Client: A phenylalanine on a helix, with binder side chains gathered against its ring, marks this site on a DUF7660 domain-containing protein from Enterobacterales.

The target sequence, possibly one domain of that protein, is: MKDDFHPPIDLTKSPVRNKEDIVKLINFLANDVRESPNEWQNNDLPRYLEAMASWIEDMDGFYKNINRPEPNIDWAGLADILQAAKVYE

The starting binder is this nanobody: QVQLQESGGGLVQPGGSLRLSCAASGFIDDILEMRWYRQAPGEEREFVAFIPGYIGLTNYADSVKGRFTISRDNGKNTLYLQMNSLKPEDTAVYFCVAQTLDEPSSWGQGTQVTVSS

Co-folded model of the target and the binder:
Amino acid sequence: MKDDFHPPIDLTKSPVRNKEDIVKLINFLANDVRESPNEWQNNDLPRYLEAMASWIEDMDGFYKNINRPEPNIDWAGLADILQAAKVYE
Amino acid sequence: QVQLQESGGGLVQPGGSLRLSCAASGFIDDILEMRWYRQAPGEEREFVAFIPGYIGLTNYADSVKGRFTISRDNGKNTLYLQMNSLKPEDTAVYFCVAQTLDEPSSWGQGTQVTVSS
Repeated sequence: MKDDFHPPIDLTKSPVRNKEDIVKLINFLANDVRESPNEWQNNDLPRYLEAMASWIEDMDGFYKNINRPEPNIDWAGLADILQAAKVYE
Repeated sequence: QVQLQESGGGLVQPGGSLRLSCAASGFIDDILEMRWYRQAPGEEREFVAFIPGYIGLTNYADSVKGRFTISRDNGKNTLYLQMNSLKPEDTAVYFCVAQTLDEPSSWGQGTQVTVSS
């Protein structure tokens, strides 16, 4: 059957491509956990932060196991974001 | 916008298996995550499983853990739900849902699963 020239979901690309997209993702996550907390494994701030740390620690192995390039993360930038979020209105 | 079409539902005996499919079309490059929900008559919709887009880490409702597996096909726009060890309480209409960054969730029309002797 040859009638599905739908482009595939590109599982090698993130839907988040720029600064505007990551802001949208963060706002979506904040609303999603508020509206659907039971769908989240880590639905409170301490658990979410602990899971984030665990993921960062393990992530190199995960990307290697699924044969995908490891993202190039600016760790100092991430640290600034996490610290700012404690106090920024 | 994303359009979704479910298939694979039907009548099955307790202990049996079914595989649901959900074909996605439209603006699929923006899909952040995909989910399965189900709804039995007279009840609220219930979360079943989700798979985030890029990294593929899955989560399941407690009632289906170990029996259901959500997956996506590389190179195809299809979400799957493999349902094993089916019980009468799994009887419901199953909905495929896609979430993008900008728009409200897109829902399929649903596929009926009936688990009965």

How do they meet?

Consultant: That ring is target F28, met by binder L32, E33 and Q99, with each chain numbered sequentially rather than by an antibody scheme. The binder's CDR2 loop reaches target W55, F62 and R68, while binder R35 forms salt bridges with target D32 and E39. All structures and binding effects here are computed and would need confirming by experiment. Each trial is compared with the parent, the best design so far.

Client: What happens with G53→L in CDR2, where the glycine only grazes target L11?

Consultant: Predicted affinity rises, and this becomes the parent. The leucine brushes target I9 and L11, while binder L57 loses its packing against target F62, and binder N77 against target P8 and I9. The contacts don't clearly explain the gain; replacing a flexible glycine may steady the loop.

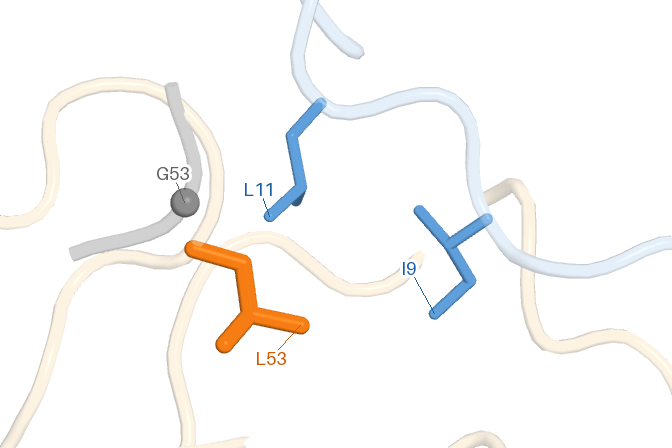
G53→L is shown with the old residue in gray, the new one in orange, and target I9 and L11 in blue. Only one of the repeated predictions is pictured each time, with dashes for its possible hydrogen bonds; the text goes by what most predictions agree on, which may be fewer bonds.

Client: Next door, binder P52 has no lasting contact with the target. What about P52→I?

Consultant: It comes out far ahead in the prediction and is carried forward. The isoleucine makes no lasting contact either, and binder I55 loses contact with target W55. The benefit may be indirect, with removal of proline's backbone constraint letting CDR2 settle differently.

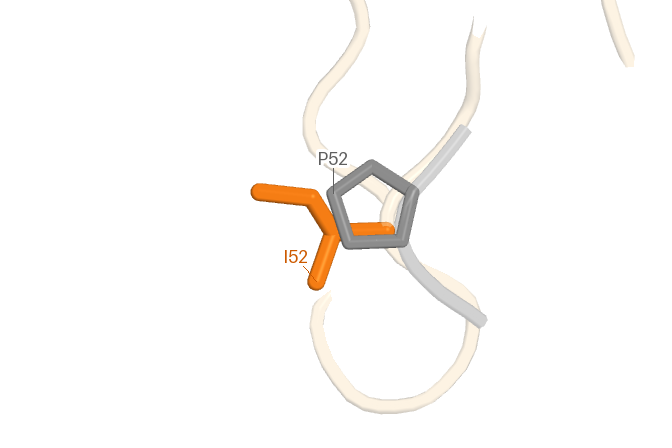
P52→I is shown, with no target residue near enough to draw.

Client: And F27→G, removing a CDR1 ring that has no steady hold on the target?

Consultant: Predicted affinity is about the same, so the parent stays. Glycine finds no partner either, suggesting this side chain matters little to the interface.

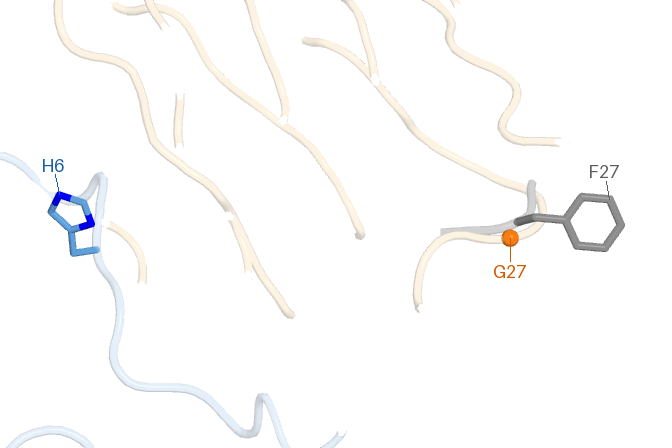
F27→G appears beside target H6.

Client: Binder Y54 lies along target L11 through P15 and against R68, which it also hydrogen-bonds through the backbone. How does Y54→E fare?

Consultant: It is predicted to bind more weakly and is dropped. Glutamate keeps the backbone bond and adds a salt bridge to target R68, but rests only on P15. Binder I55 also shifts from target F62 to W55. The charge pair apparently cannot replace the ring's broad contact.

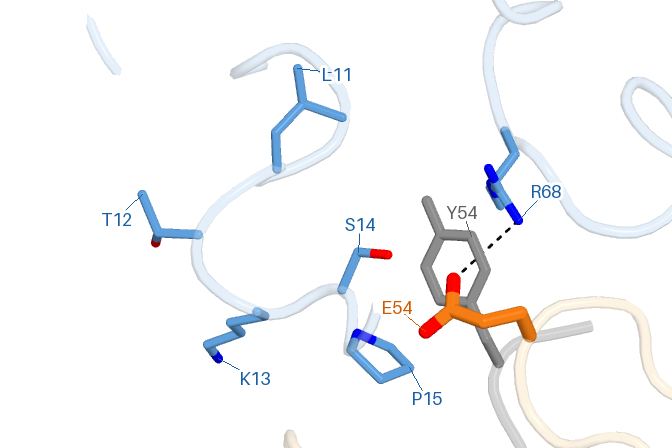
Y54→E is shown with target L11 through P15 and R68.

Client: Binder F50 just brushes target E39. What does F50→L do?

Consultant: The prediction is essentially level, and F50 stays. Leucine makes the same glancing contact, so the ring seems dispensable.

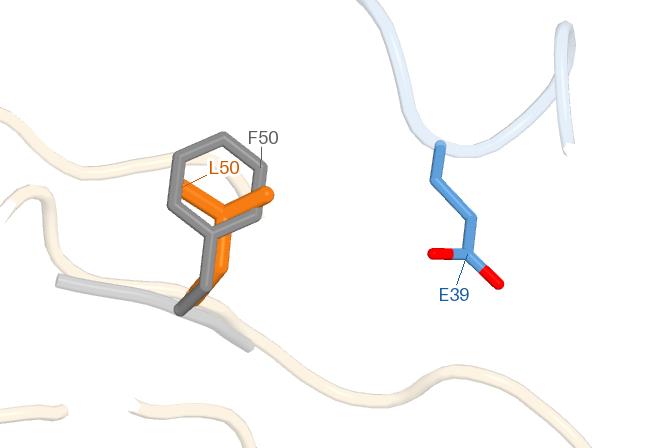
F50→L appears next to target E39.

Client: What about I55→L/Q99→E? Binder I55 rests on target F62, and Q99, in CDR3, on target F28.

Consultant: The pair is expected to enhance affinity, and both mutations join the parent. Each new residue keeps its predecessor's partner, and binder N77 regains packing against target I9. Leucine's branching may suit target F62 better, but neither mutation can be credited separately.

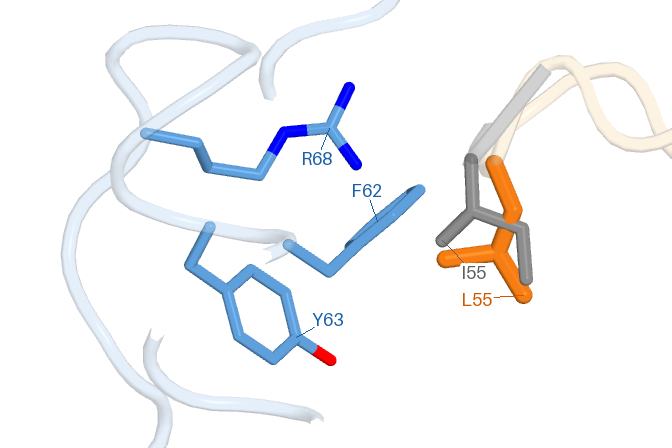
I55→L is shown with target F62, Y63 and R68.

Client: Binder Y54 now touches target L11, K13, S14, P15 and R68, while L55 meets target F62. What follows from Y54→F/L55→F?

Consultant: Predicted affinity falls sharply, so the parent stands. Binder F54 keeps the tyrosine's contacts and adds target T12, while binder F55 reaches target Y63 as well as F62. These contacts don't explain the loss. The missing hydroxyl at 54, the extra bulk at 55, or both could be responsible.

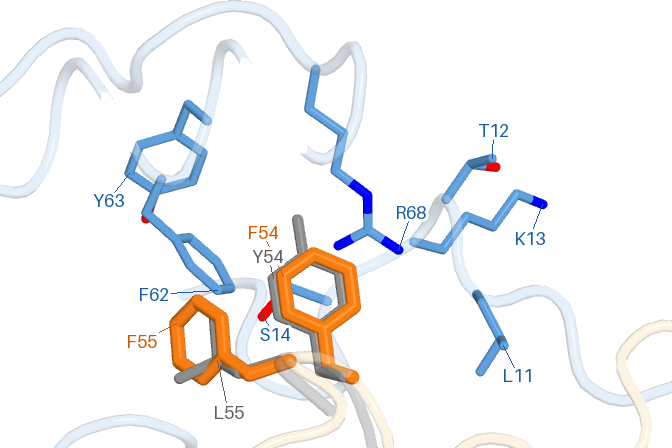
Y54→F/L55→F appears among target L11 through S14, F62, Y63 and R68.

Client: And L32→I/Y54→S? That changes the same tyrosine, plus the CDR1 leucine lying against target P15, L25 and F28.

Consultant: This comes out behind in the prediction and is set aside. Serine retains only the backbone bond to target R68, and isoleucine loses target L25. Binder E33 leaves target F28, although binder L55 gains target W55 and binder L101 gains target P15. Losing the ring's packing is a plausible cause, but this trial alone cannot separate the mutations.

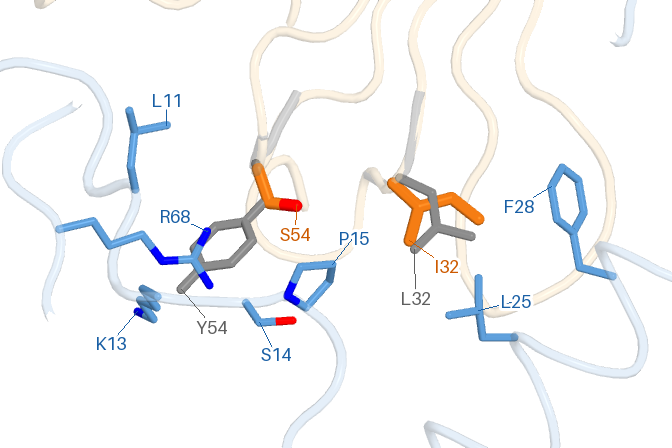
L32→I/Y54→S is shown with target residues including L11, P15, L25, F28 and R68.

Client: How does L55→Y do, at the binder's contact with target F62?

Consultant: It is predicted to bind much more weakly, and leucine stays. Tyrosine still meets target F62, but binder N77 loses its packing against target I9. A large ring may fit poorly here and shift the binder, which would also be consistent with the pair containing L55→F.

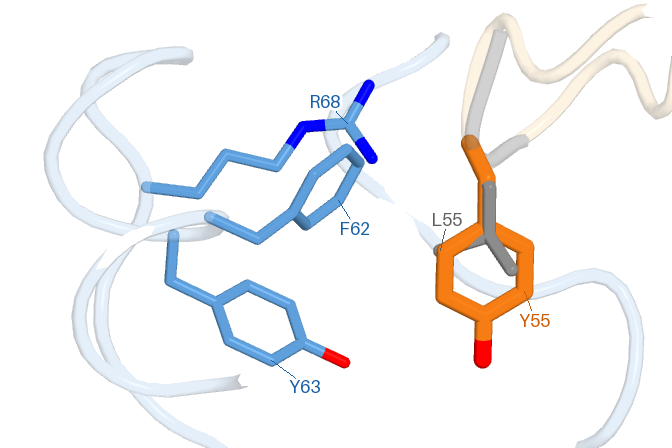
L55→Y appears with target F62, Y63 and R68.

Client: Binder N59 hydrogen-bonds to the backbone of target E39. What about N59→H?

Consultant: Predicted affinity hardly moves, so it isn't kept. Histidine preserves that bond and leans on target Q41, while binder G26 gains a backbone hydrogen bond to target H6. Either side chain seems able to serve target E39.

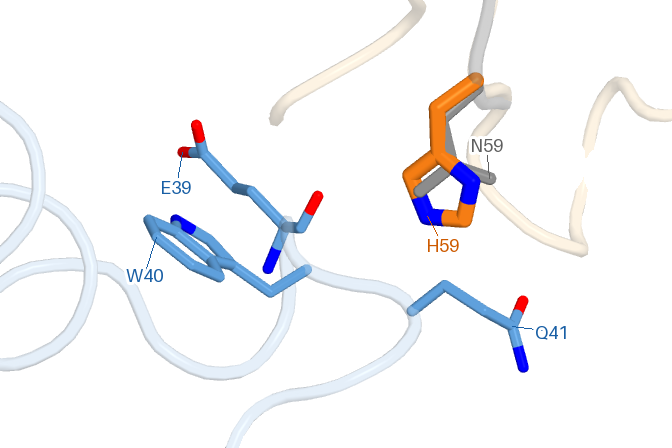
N59→H is shown beside target E39, W40 and Q41.

Client: What happens with L55→G, removing the side chain that rests on target F62?

Consultant: That is expected to reduce affinity greatly, and the parent remains. Glycine only skims target L11, F62 and I66. Binder Y54 moves onto target F62 and I66, giving up L11, P15 and its backbone bond to R68. Leucine probably both fills this space and helps keep its neighbor in place.

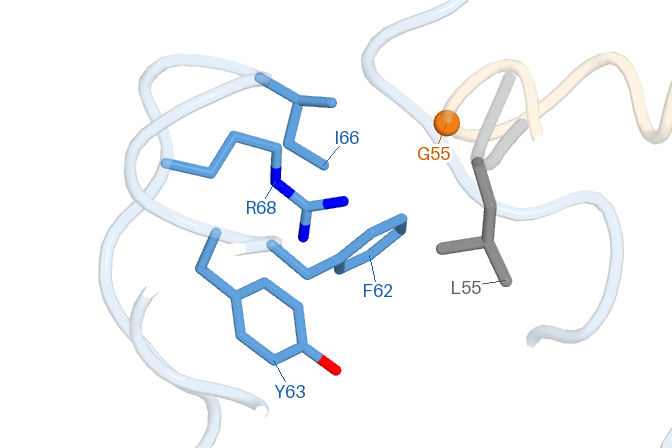
L55→G appears among target F62, Y63, I66 and R68.

Client: And L32→I alone, where leucine touches target P15, L25 and F28?

Consultant: It comes out about even in the prediction, so L32 stays. Isoleucine keeps target P15 and F28 and loses L25 at no evident cost. That points to Y54→S as the likely liability in the earlier pair.

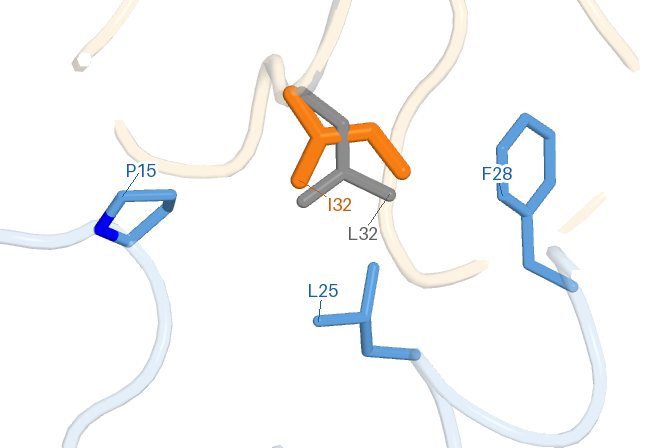
L32→I is shown with target P15, L25 and F28.

Client: What does F50→Y make of that light contact with target E39?

Consultant: Predicted binding is much the same, and the parent is retained. Tyrosine settles against target E39 and hydrogen-bonds to its backbone, while binder N59 gains packing and a hydrogen bond with target Q41. The new bonds may only repay the cost of displacing water.

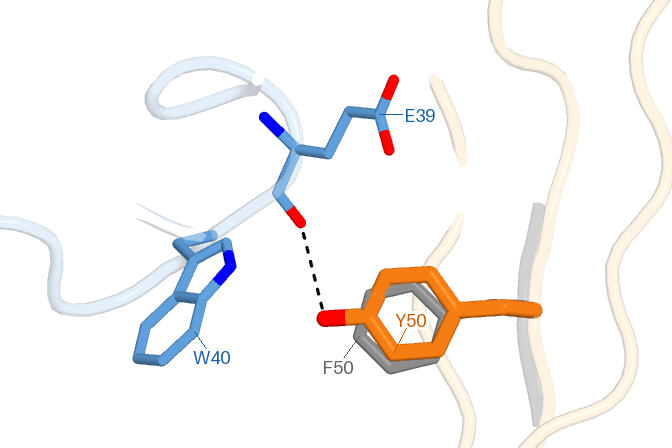
F50→Y appears beside target E39 and W40.

Client: Binder E33 lies on target F28, near the like charge of target D32. How does E33→L fare?

Consultant: It is expected to leave affinity about unchanged and isn't adopted. Leucine keeps the F28 contact without the charge. Binder F50 and D102 gain packing against target E39 and K24 respectively, while binder N77 loses it against target I9. The repulsion may be mild, or these shifts may cancel out.

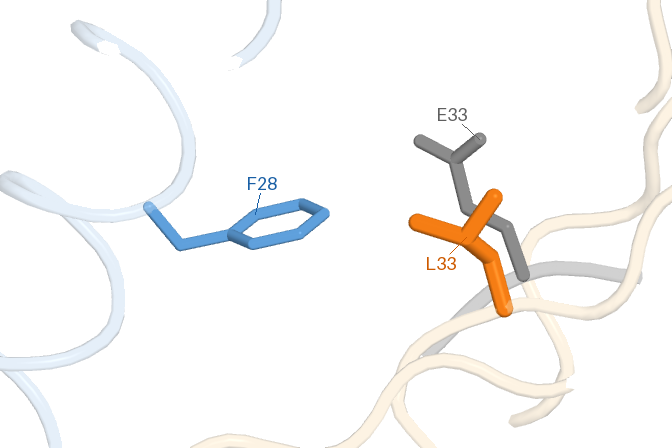
E33→L is shown against target F28.

Client: What about G26→N in CDR1, where glycine has no consistent target partner?

Consultant: The prediction shows no real difference, so glycine stays. Asparagine touches target H6, and binder S25 gains a backbone hydrogen bond to it. Contacts so near the target's terminus may be too mobile to add much.

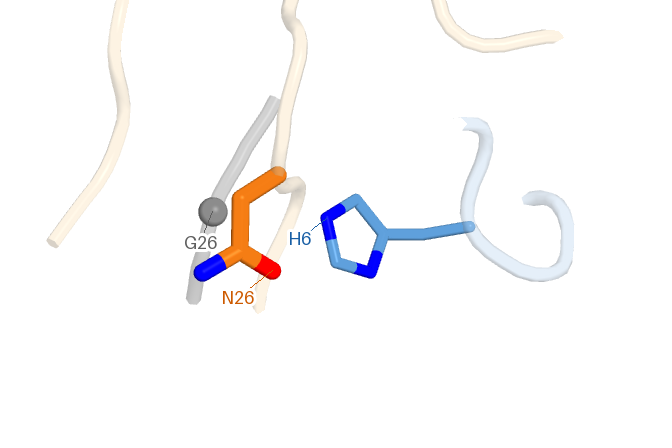
G26→N appears next to target H6.

Client: And Y54→K/L101→T? The tyrosine spans target L11, K13, S14, P15 and R68, and the CDR3 leucine meets target D21, K24 and L25.

Consultant: The pair comes out far behind in the prediction and is discarded. Lysine touches only target S14, losing the backbone bond to R68, and threonine touches only target K24. Binder N59 gains packing and a hydrogen bond with target Q41. Thinner packing at both mutated sites probably explains the fall, though their shares are unknown.

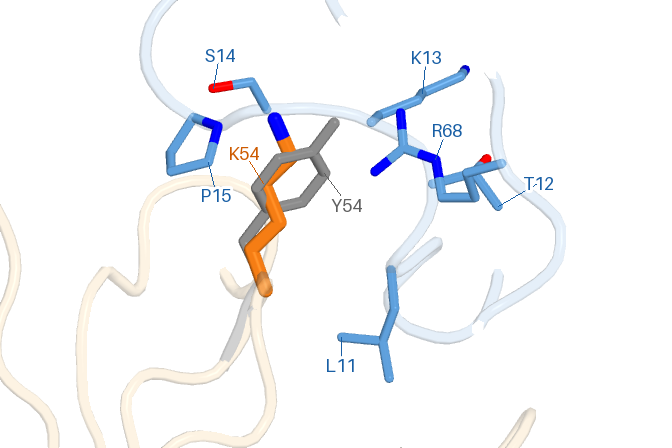
Y54→K is shown with target L11 through P15 and R68.

Client: Which design is best overall?

Consultant: The one carrying P52→I/G53→L/I55→L/Q99→E. It is predicted to bind much more tightly than the start, and its interface is modelled with confidence.

Its sequence is: QVQLQESGGGLVQPGGSLRLSCAASGFIDDILEMRWYRQAPGEEREFVAFIILYLGLTNYADSVKGRFTISRDNGKNTLYLQMNSLKPEDTAVYFCVAETLDEPSSWGQGTQVTVSS

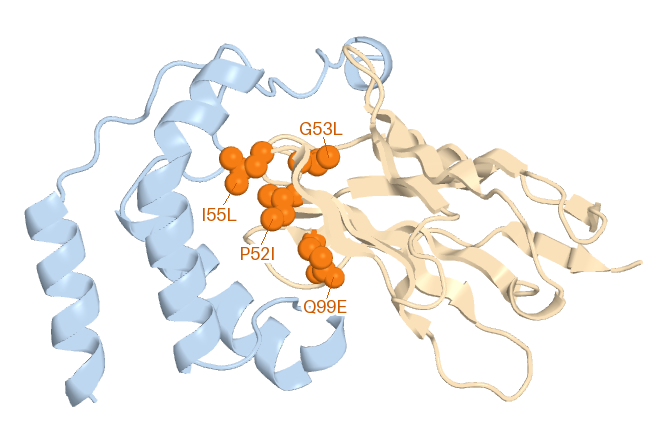
The final complex shows the target in pale blue and the binder in pale orange, with side chains that differ from the start as orange spheres.

Client: So what does this target want from a binder?

Consultant: The predictions favor a particular CDR2. Isoleucine at 52 and leucine at 53 help with little direct contact, perhaps by shaping the loop. Tyrosine at 54 covers the target's L11 to P15 stretch and R68, and a medium aliphatic side chain at 55 suits target F62.

Elsewhere in the model, binder L32, E33 and E99 surround target F28, and binder L101 lies across target D21, K24 and L25. Binder R35 pairs with target D32 and E39, binder Y37 and N59 hydrogen-bond to E39, and binder D102 pairs with target K24. The trials leave R35, Y37 and D102 untested, and L101 changes only in a pair.

The predictions argue against glycine or an aromatic ring at binder position 55, and against trading the ring at 54 for a charged or, probably, a small side chain. They are indifferent to the single mutations tried at 26, 27, 32, 33, 50 and 59, even where contacts are added. What they favor is a close fit at binder positions 52 to 55.